# A nanobody against a transposase InsH domain

A lysine stands beside a patch of leucines and isoleucines on the helices of the target, a bacterial transposase InsH N-terminal domain-containing protein. All structures and binding outcomes here are computed, not measured.

Target: MVFGGKLNRQNRWVILAELIPWDKVEEKYAALFVTNNGRPALPVRVALGALIIKEKSKLPDEELVEYIRESPYLQYFLGYEGYKDELPFDPSMMVHFRKRLSGNILKEINALIIEKNKADDEGRELCT

Starting nanobody: QVQLVESGGGVVQTGDSLMLSCTVSGHTSSVLVMGWFRQTPRKQREFVAAITWRKGRTIYGNSVKGRFTVSRDNAKNMVYLRMNSLKPEDTAVYFCAVMGNVFGPFYSEDGYDYWGQGTQVTVSS

Modelled complex:
């Protein structure tokens, strides 16, 4: 169980994470982030999640990474499986996240969010 | 192009219960979250409660937690707000609203794309 099952399932970050088709988003947009044999790929969930947290918190980038470091719910939102008392990334990475996940891509991601929530609710076949 | 119509408002006494309804029509496939807000004359709209359309996950404002219950009926395209233990400070115009975009704030009117006309709730002393 992620975070030892201690997270309140009614928390807004847990609920928000359920709305987003993270696997589909990763599949579709992973190519926007560097991947190679010598370095770990940056998960799209970390980049997208950080932009969402930025928009909702309105914190400067340096304060944003400290906020994430201090919050198990924000780390869960970024895809962590347990609490880590360390910065999620260098604050300067926010510039790169903004460049990769442009307004057009965010609009496409919102369309994926809508589609997931329509299909799952009806209990019928997902889009083929 | 979502249309929202609230109903069920009225005048009640302190301690009473009341249920508000909101009918959702138009392009309902774009609905992610249904929210309830309320407004008194001198203030911006205050977040009351929200429910995710698909799974029915609920979020409450601190001032109503434990007293109000939000629910929805996807087959009827309706969302409800059951208000128990009403107080005079609950007197307001109540609005339902639709969020179709995850990037806006949950607790602020700026996060919601479509709004109803509102229904008045008045709680007498």
């Amino acid at each position: 169980m992620v975070f030892g099952g201690k997270l309140n399932r009614q928390n807004r970050w847990v609920i928000l994470a359920e709305l987003i088709p993270w696997d589909k988003v990763e599949e579709k947009y992973a190519a926007l982030f560097v991947t190679n044999n010598g370095r770990p790929a940056l998960p799209v969930r970390v980049a997208l999640g950080a932009l969402i947290i930025k928009e909702k918190s309105k914190l400067p980038d340096e304060e944003l990474v400290e906020y994430i470091r201090e919050s198990p719910y924000l780390q869960y939102f970024l895809g962590y499986e347990g609490y880590k008392d360390e910065l999620p990334f260098d604050p300067s990475m926010m510039v790169h996240f903004r460049k990769r996940l442009s307004g057009n891509i965010l609009k496409e991601i919102n369309a994926l969010i809508i589609e997931k929530n329509k299909a799952d609710d009806e209990g019928r076949e997902l889009c083929t | 192009q979502v249309q929202l119509v609230e109903s069920g408002g009225g005048v009640v006494q302190t301690g009473d219960s009341l249920m508000l309804s909101c009918t959702v029509s138009g392009h309902t496939s774009s609905v992610l979250v249904m929210g309830w807000f309320r407004q008194t004359p001198r203030k911006q709209r205050e977040f009351v409660a929200a429910i995710t359309w698909r799974k029915g996950r609920t979020i409450y404002g601190n001032s109503v937690k434990g007293r109000f219950t939000v629910s929805r009926d996807n087959a009827k395209n309706m969302v409800y707000l059951r208000m128990n233990s009403l107080k005079p400070e609950d007197t307001a115009v109540y609005f339902c609203a639709v969020m179709g975009n995850v990037f806006g704030p949950f607790y602020s009117e700026d996060g919601y794309d479509y709004w109803g006309q509102g229904t008045q709730v008045t709680v007498s002393s």

Numbering runs sequentially along each chain rather than following an antibody scheme. That lysine, target Lys56, initially hydrogen-bonds to the backbone of the binder's CDR3 loop. Every change is made in the binder, on the running best, which begins as the starting nanobody.

## Leu32Pro + Arg57Tyr

Is this mutant predicted to bind better, worse or the same as the running best? Far worse.

In CDR1, Leu32 lies against target Ile113, Ile114 and Asn117. In CDR2, Arg57 forms a salt bridge with target Glu18 and hydrogen-bonds to the target's Arg9 backbone. The mutant cannot be placed reliably, so its contacts are unknown. Proline may distort the loop, and tyrosine cannot form the salt bridge.

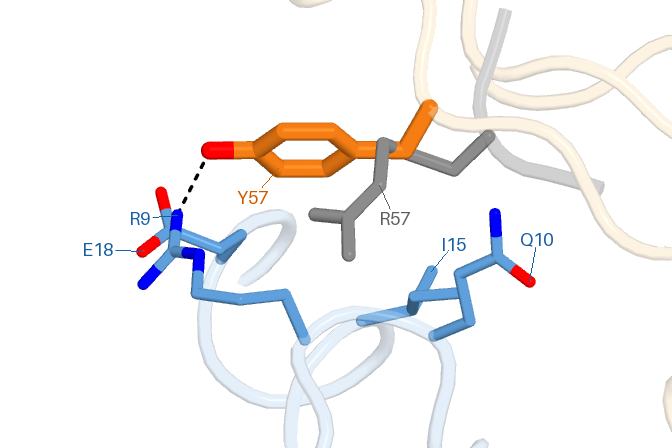
Arg57Tyr near target Arg9, Gln10, Ile15 and Glu18, with the old side chain gray, the new one orange and target residues blue. Dashes in these pictures mark polar contacts in a single prediction; the description keeps to bonds found in a majority of the models.

## Arg54Glu + Asn101Asp

Do these changes reduce predicted affinity? Yes, sharply.

Arg54 in CDR2 pairs with target Asp120 and touches Asp121, while Asn101 in CDR3 grazes target Asn110. No dependable complex emerges. Glutamate facing two aspartates plausibly causes repulsion, though Asn101Asp may contribute.

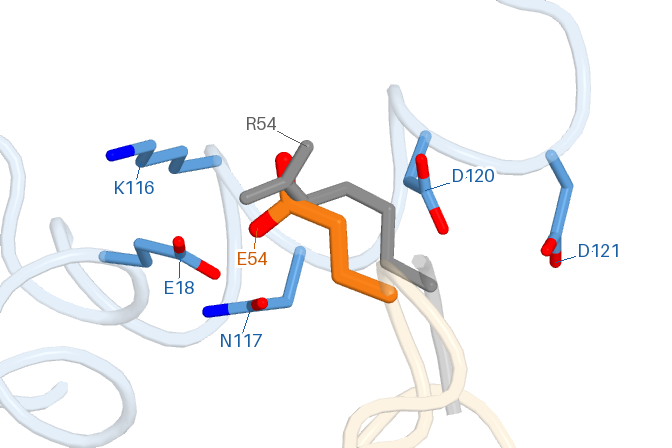
Arg54Glu with target Glu18, Lys116, Asn117, Asp120 and Asp121.

## Ser29Ile + Arg57Leu

Imagine a binder differing from the running best only by this pair. How would its modelled affinity compare? It would be lower.

Ser29 in CDR1 only brushes target Ile114 and Lys118. Leucine at 57 gives up arginine's polar chemistry, but the mutant's placement is too uncertain to blame either change.

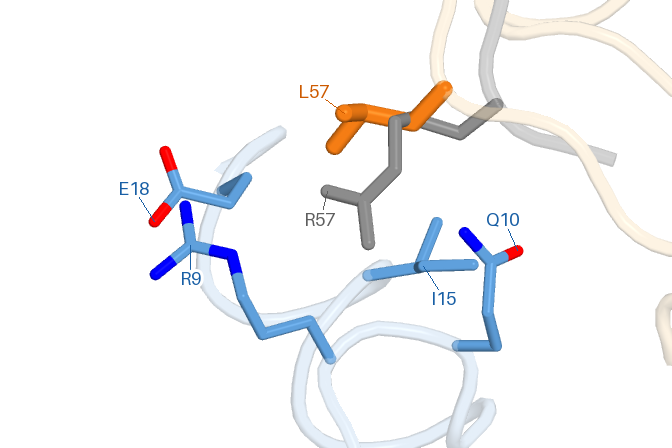
Arg57Leu with target Arg9, Gln10, Ile15 and Glu18.

## Gly100Thr + Phe106Trp

What is the predicted consequence for target engagement? Probably stronger engagement.

Both positions lie in CDR3. Thr100 keeps glycine's backbone hydrogen bond to target Asn110. Where Phe106 meets only target Leu16, tryptophan also reaches Ile15 and Leu19. Covering more hydrophobic surface is a likely benefit, although neither change is tested alone. This mutant becomes the running best.

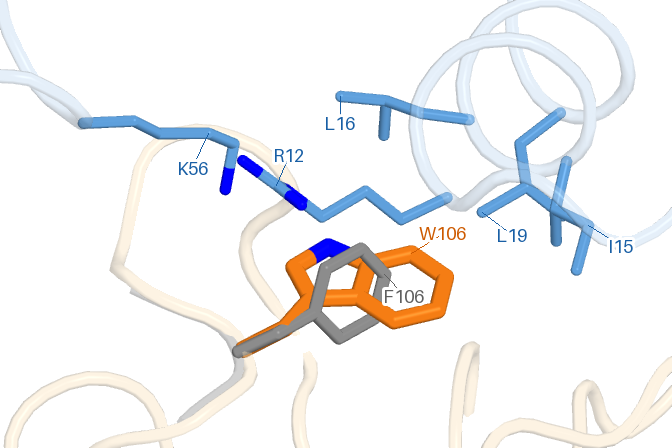
Phe106Trp with target Arg12, Ile15, Leu16, Leu19 and Lys56.

## Ser29Thr + Tyr107His

Is predicted binding better, worse or the same with this pair? Worse.

Thr29 still touches target Lys118, and His107 in CDR3 still rests on target Arg12. Binder Lys55 loses its salt bridge to target Glu18, but that also happens in mutants that hold steady, so the contacts leave the decline unexplained.

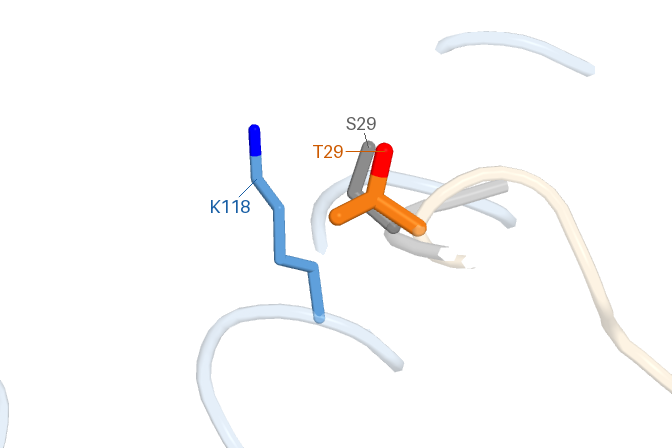
Ser29Thr beside target Lys118.

## Asn101Ser + Tyr107Trp

Does this pair lower the computed affinity? No, it seems steady.

Trp107 keeps target Arg12 and adds Trp13 and Lys56, while the shorter Ser101 nearly loses touch with target Asn110. Gains and losses may cancel. The running best stays.

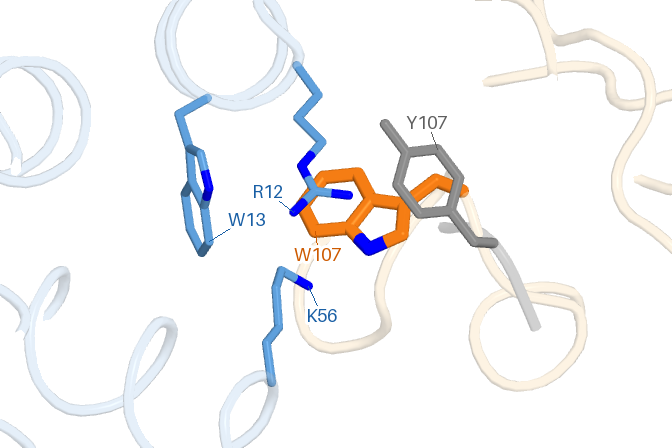
Tyr107Trp with target Arg12, Trp13 and Lys56.

## Leu32Ile + Arg54Val

Suppose only these two residues differ. How would predicted affinity compare? It would be roughly unchanged.

Ile32 retains target Ile113 and Ile114, trading Asn117 for Leu19. In the running best, Arg54 leans on target Asn117 without a salt bridge. Valine keeps that contact, touches target Asp121 and makes a backbone hydrogen bond to target Arg124. A positive charge at 54 appears dispensable here, but neither change is kept.

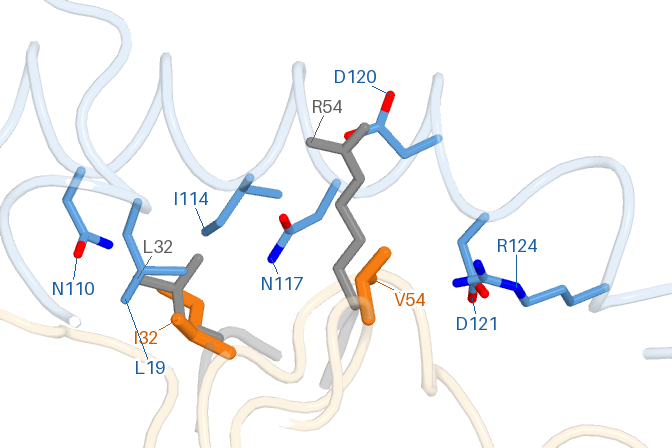
Arg54Val and Leu32Ile with target Leu19, Asn110, Ile114, Asn117, Asp120, Asp121 and Arg124.

## Ser29Tyr + Tyr107Lys

What should these changes do to modelled engagement? Probably little.

Serine reaches only target Lys118, whereas Tyr29 spreads across Ile114, Asn117 and Lys118, with backbone hydrogen bonds to Asn117 and Asp121. Lys107, however, lets go of target Arg12, perhaps through like-charge repulsion. One change may offset the other, and the running best stands.

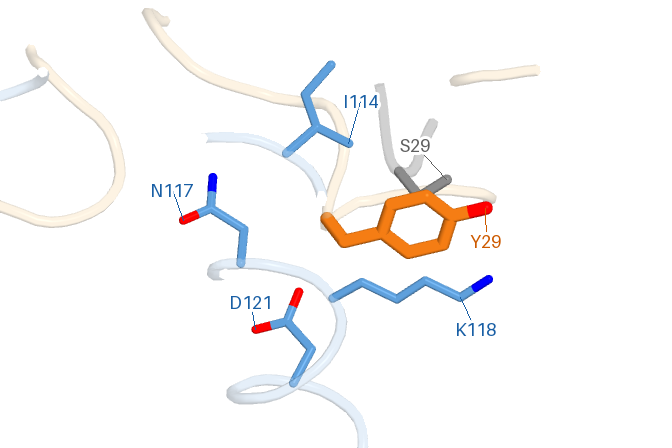
Ser29Tyr with target Ile114, Asn117, Lys118 and Asp121.

## Lys55Tyr + Thr100Tyr

Is this mutant expected to bind better, worse or the same? Worse.

Lys55 in CDR2 forms a salt bridge with target Glu18, while tyrosine merely skims target Lys116 and Asn117. Tyr100 preserves the backbone bond to target Asn110, but its ring finds no new partner. Poorly accommodated bulk could matter as much as the lost charge.

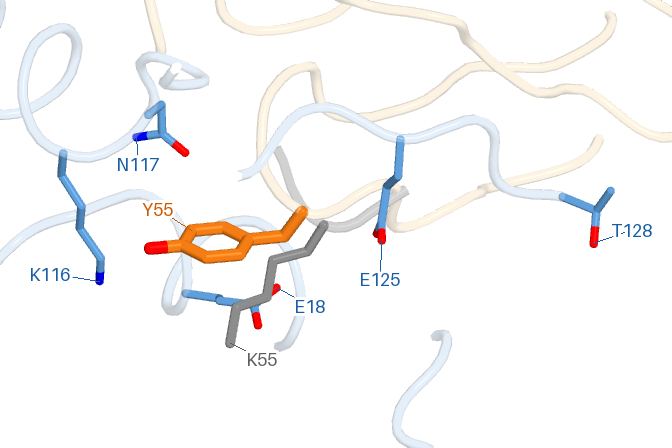
Lys55Tyr with target Glu18, Lys116, Asn117, Glu125 and Thr128.

## Ser30Gly + Arg57Thr

Does predicted affinity fall with this pair? No, it appears to hold.

Position 30 in CDR1 grazes target Ile114 either way. Thr57 keeps target Ile15 but gives up Glu18 and the Arg9 backbone, also easing the proximity of two positive charges. Losing arginine therefore seems insufficient to explain the tyrosine and leucine mutants, where shape or the accompanying changes may matter. The running best is retained.

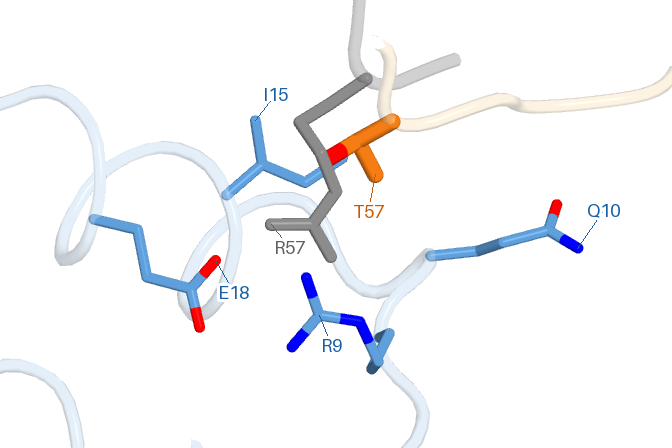
Arg57Thr with target Arg9, Gln10, Ile15 and Glu18.

## Ser29Tyr + Leu32Asn

Picture the running best with just these changes. How would its computed affinity compare? It would be much higher.

Tyr29 again covers target Ile114, Asn117 and Lys118, with a backbone hydrogen bond to Asn117. Asn32 exchanges leucine's hydrophobic contacts for its own hydrogen bond to target Asn117, a natural match between amides. Binder Arg54 also gains a salt bridge to target Asp121.

Ser29Tyr brings no predicted gain alongside Tyr107Lys, so the benefit here could reflect Asn32, keeping Tyr107, or both. This mutant becomes the running best.

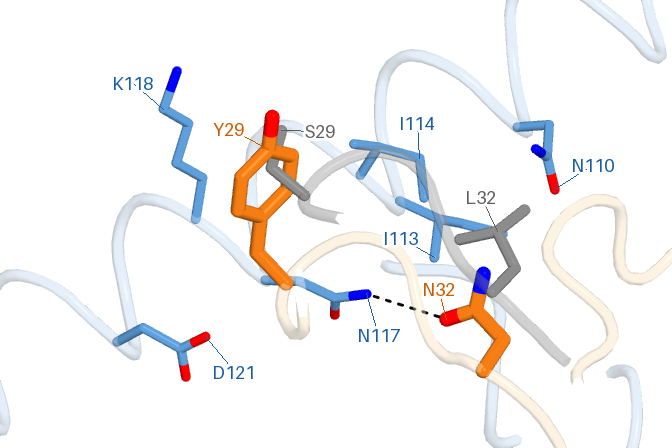
Leu32Asn and Ser29Tyr with target Asn110, Ile113, Ile114, Asn117, Lys118 and Asp121.

## Val31Phe + Phe103Tyr

What do you predict for target engagement? Probably weaker engagement.

Phe103 in CDR3 nestles among target Leu16, Ile20, Ile52, Leu106, Ile109 and Asn110. Tyrosine keeps only Leu106 of these, plus the backbone bond to target Lys56, suggesting that a hydroxyl suits this greasy pocket poorly. In CDR1, Phe31 loses valine's faint contact with target Asn117, and Asn32's hydrogen bond disappears too.

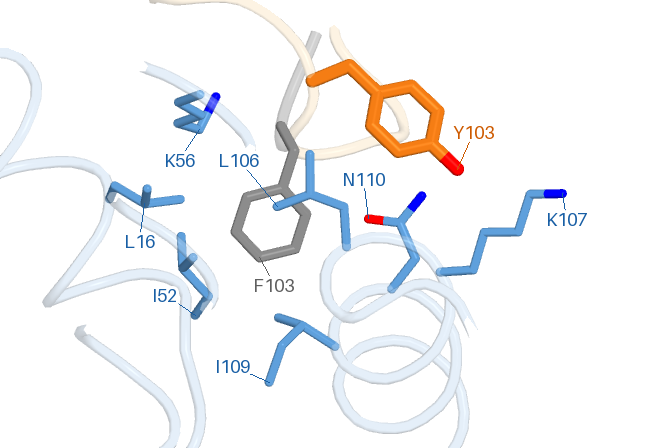
Phe103Tyr with target Leu16, Ile52, Lys56, Leu106, Lys107, Ile109 and Asn110.

## Thr28Tyr + Phe103Val

Does modelled binding come out better, worse or the same? Far worse.

Thr28 in CDR1 sits at the fringe, just reaching target Asp121. The mutant has no trustworthy placement. Valine is probably too small to fill Phe103's pocket, though an effect of Tyr28 cannot be excluded.

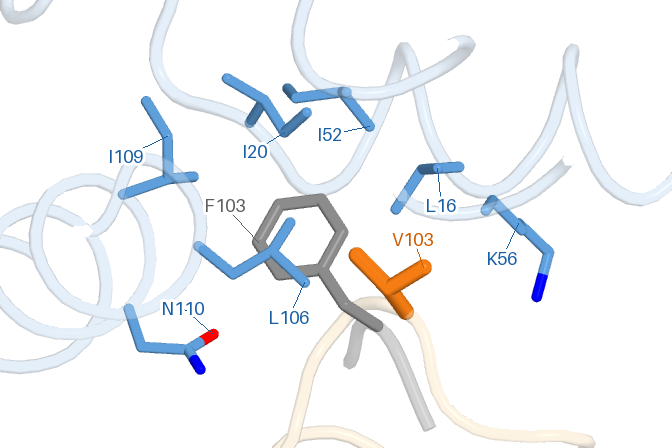
Phe103Val with target Leu16, Ile20, Ile52, Lys56, Leu106, Ile109 and Asn110.

## Thr28Ser + Arg54Lys

Do these changes weaken predicted affinity? Yes, greatly.

Ser28 still brushes target Asp121, and Lys54 preserves both the Asn117 contact and the Asp121 salt bridge on the target. Binder Val102 loses target Ile113, but the contacts do not account for so large a drop.

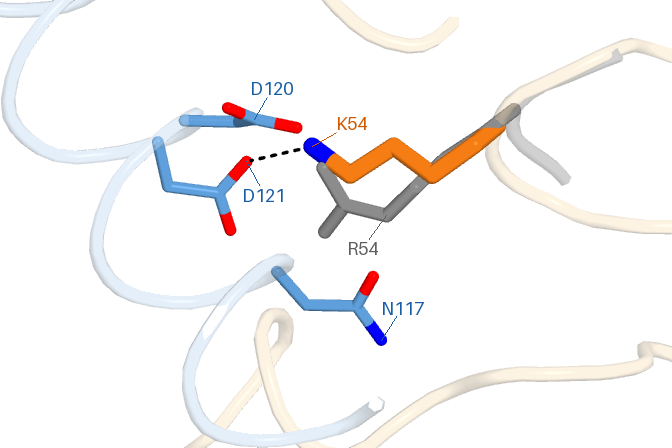
Arg54Lys with target Asn117, Asp120 and Asp121.

## Ser30Leu + Met34Val

Consider a binder differing only by this pair. How would its expected affinity compare? It would be about equal.

Leu30 settles against target Ile114, which serine only skims. Position 34 in CDR1 stays out of the interface with either residue. The added hydrophobic contact seems to buy little, and the running best remains.

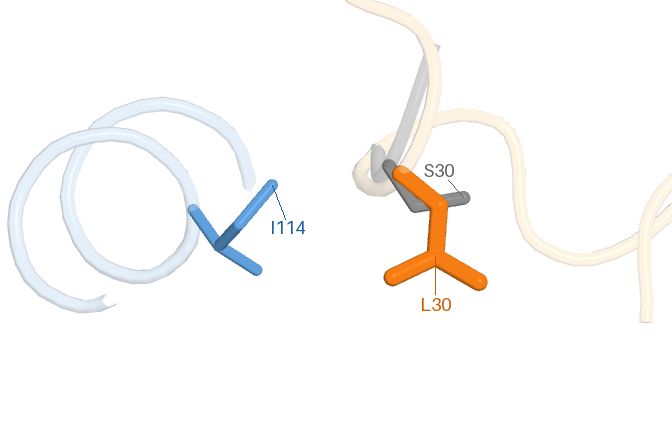
Ser30Leu beside target Ile114.

## Tyr29Arg + Ile59Leu

What consequence is predicted for engagement? Probably much weaker engagement.

Arg29 abandons tyrosine's contacts and brings a positive charge close to target Lys118. Leu59 in CDR2 touches target Ile15 just as isoleucine does. The Asn32 hydrogen bond and Arg54 salt bridge both vanish. Lost ring contacts and repulsion at 29 are the likelier causes, although the changes are not separated.

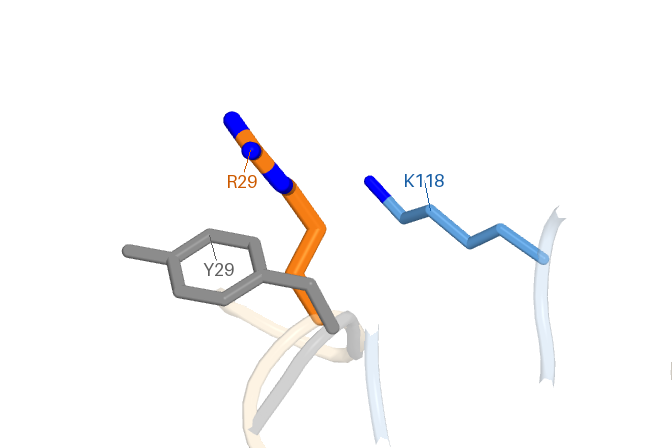
Tyr29Arg near target Lys118, with the old binder laid onto the new pose.

## The resulting design

The overall best carries Ser29Tyr + Leu32Asn + Gly100Thr + Phe106Trp. It has a confidently modelled interface and is predicted to bind far better than the starting nanobody.

Final sequence: QVQLVESGGGVVQTGDSLMLSCTVSGHTYSVNVMGWFRQTPRKQREFVAAITWRKGRTIYGNSVKGRFTVSRDNAKNMVYLRMNSLKPEDTAVYFCAVMTNVFGPWYSEDGYDYWGQGTQVTVSS

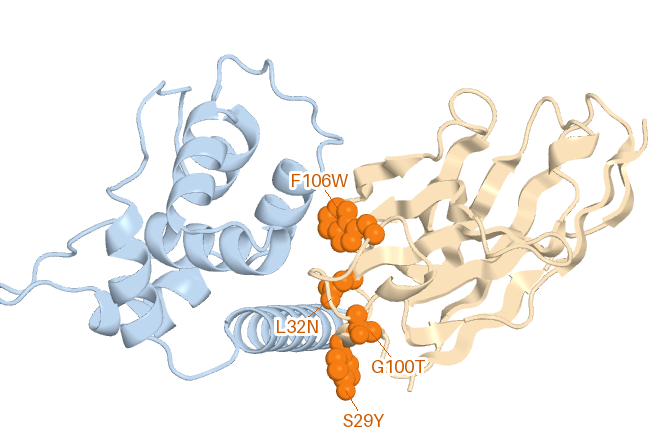
The whole final complex, with the target pale blue, the binder pale orange and side chains that differ from the start as orange spheres.

## What this target wants

The predictions favor a hydrophobic CDR3: phenylalanine at 103 in the pocket around target Ile52 and Leu106, tryptophan at 106 over target Ile15, Leu16 and Leu19, and Val102 alongside. Backbone hydrogen bonds to target Lys56 and Asn110 help hold this loop.

In CDR1, they favor Tyr29 together with Asn32, pairing a broad ring with a small polar side chain around target Asn117. In CDR2, Arg54 and Arg57 meet target Asp121 and Glu18, although valine and threonine, respectively, are tolerated in earlier backgrounds.

The predictions disfavor mutants with tyrosine or valine at 103, arginine at 29, proline at 32, glutamate or even lysine at 54, tyrosine or leucine at 57, histidine at 107, or tyrosines at 55 and 100. Each warning comes from paired changes, so none isolates a single residue.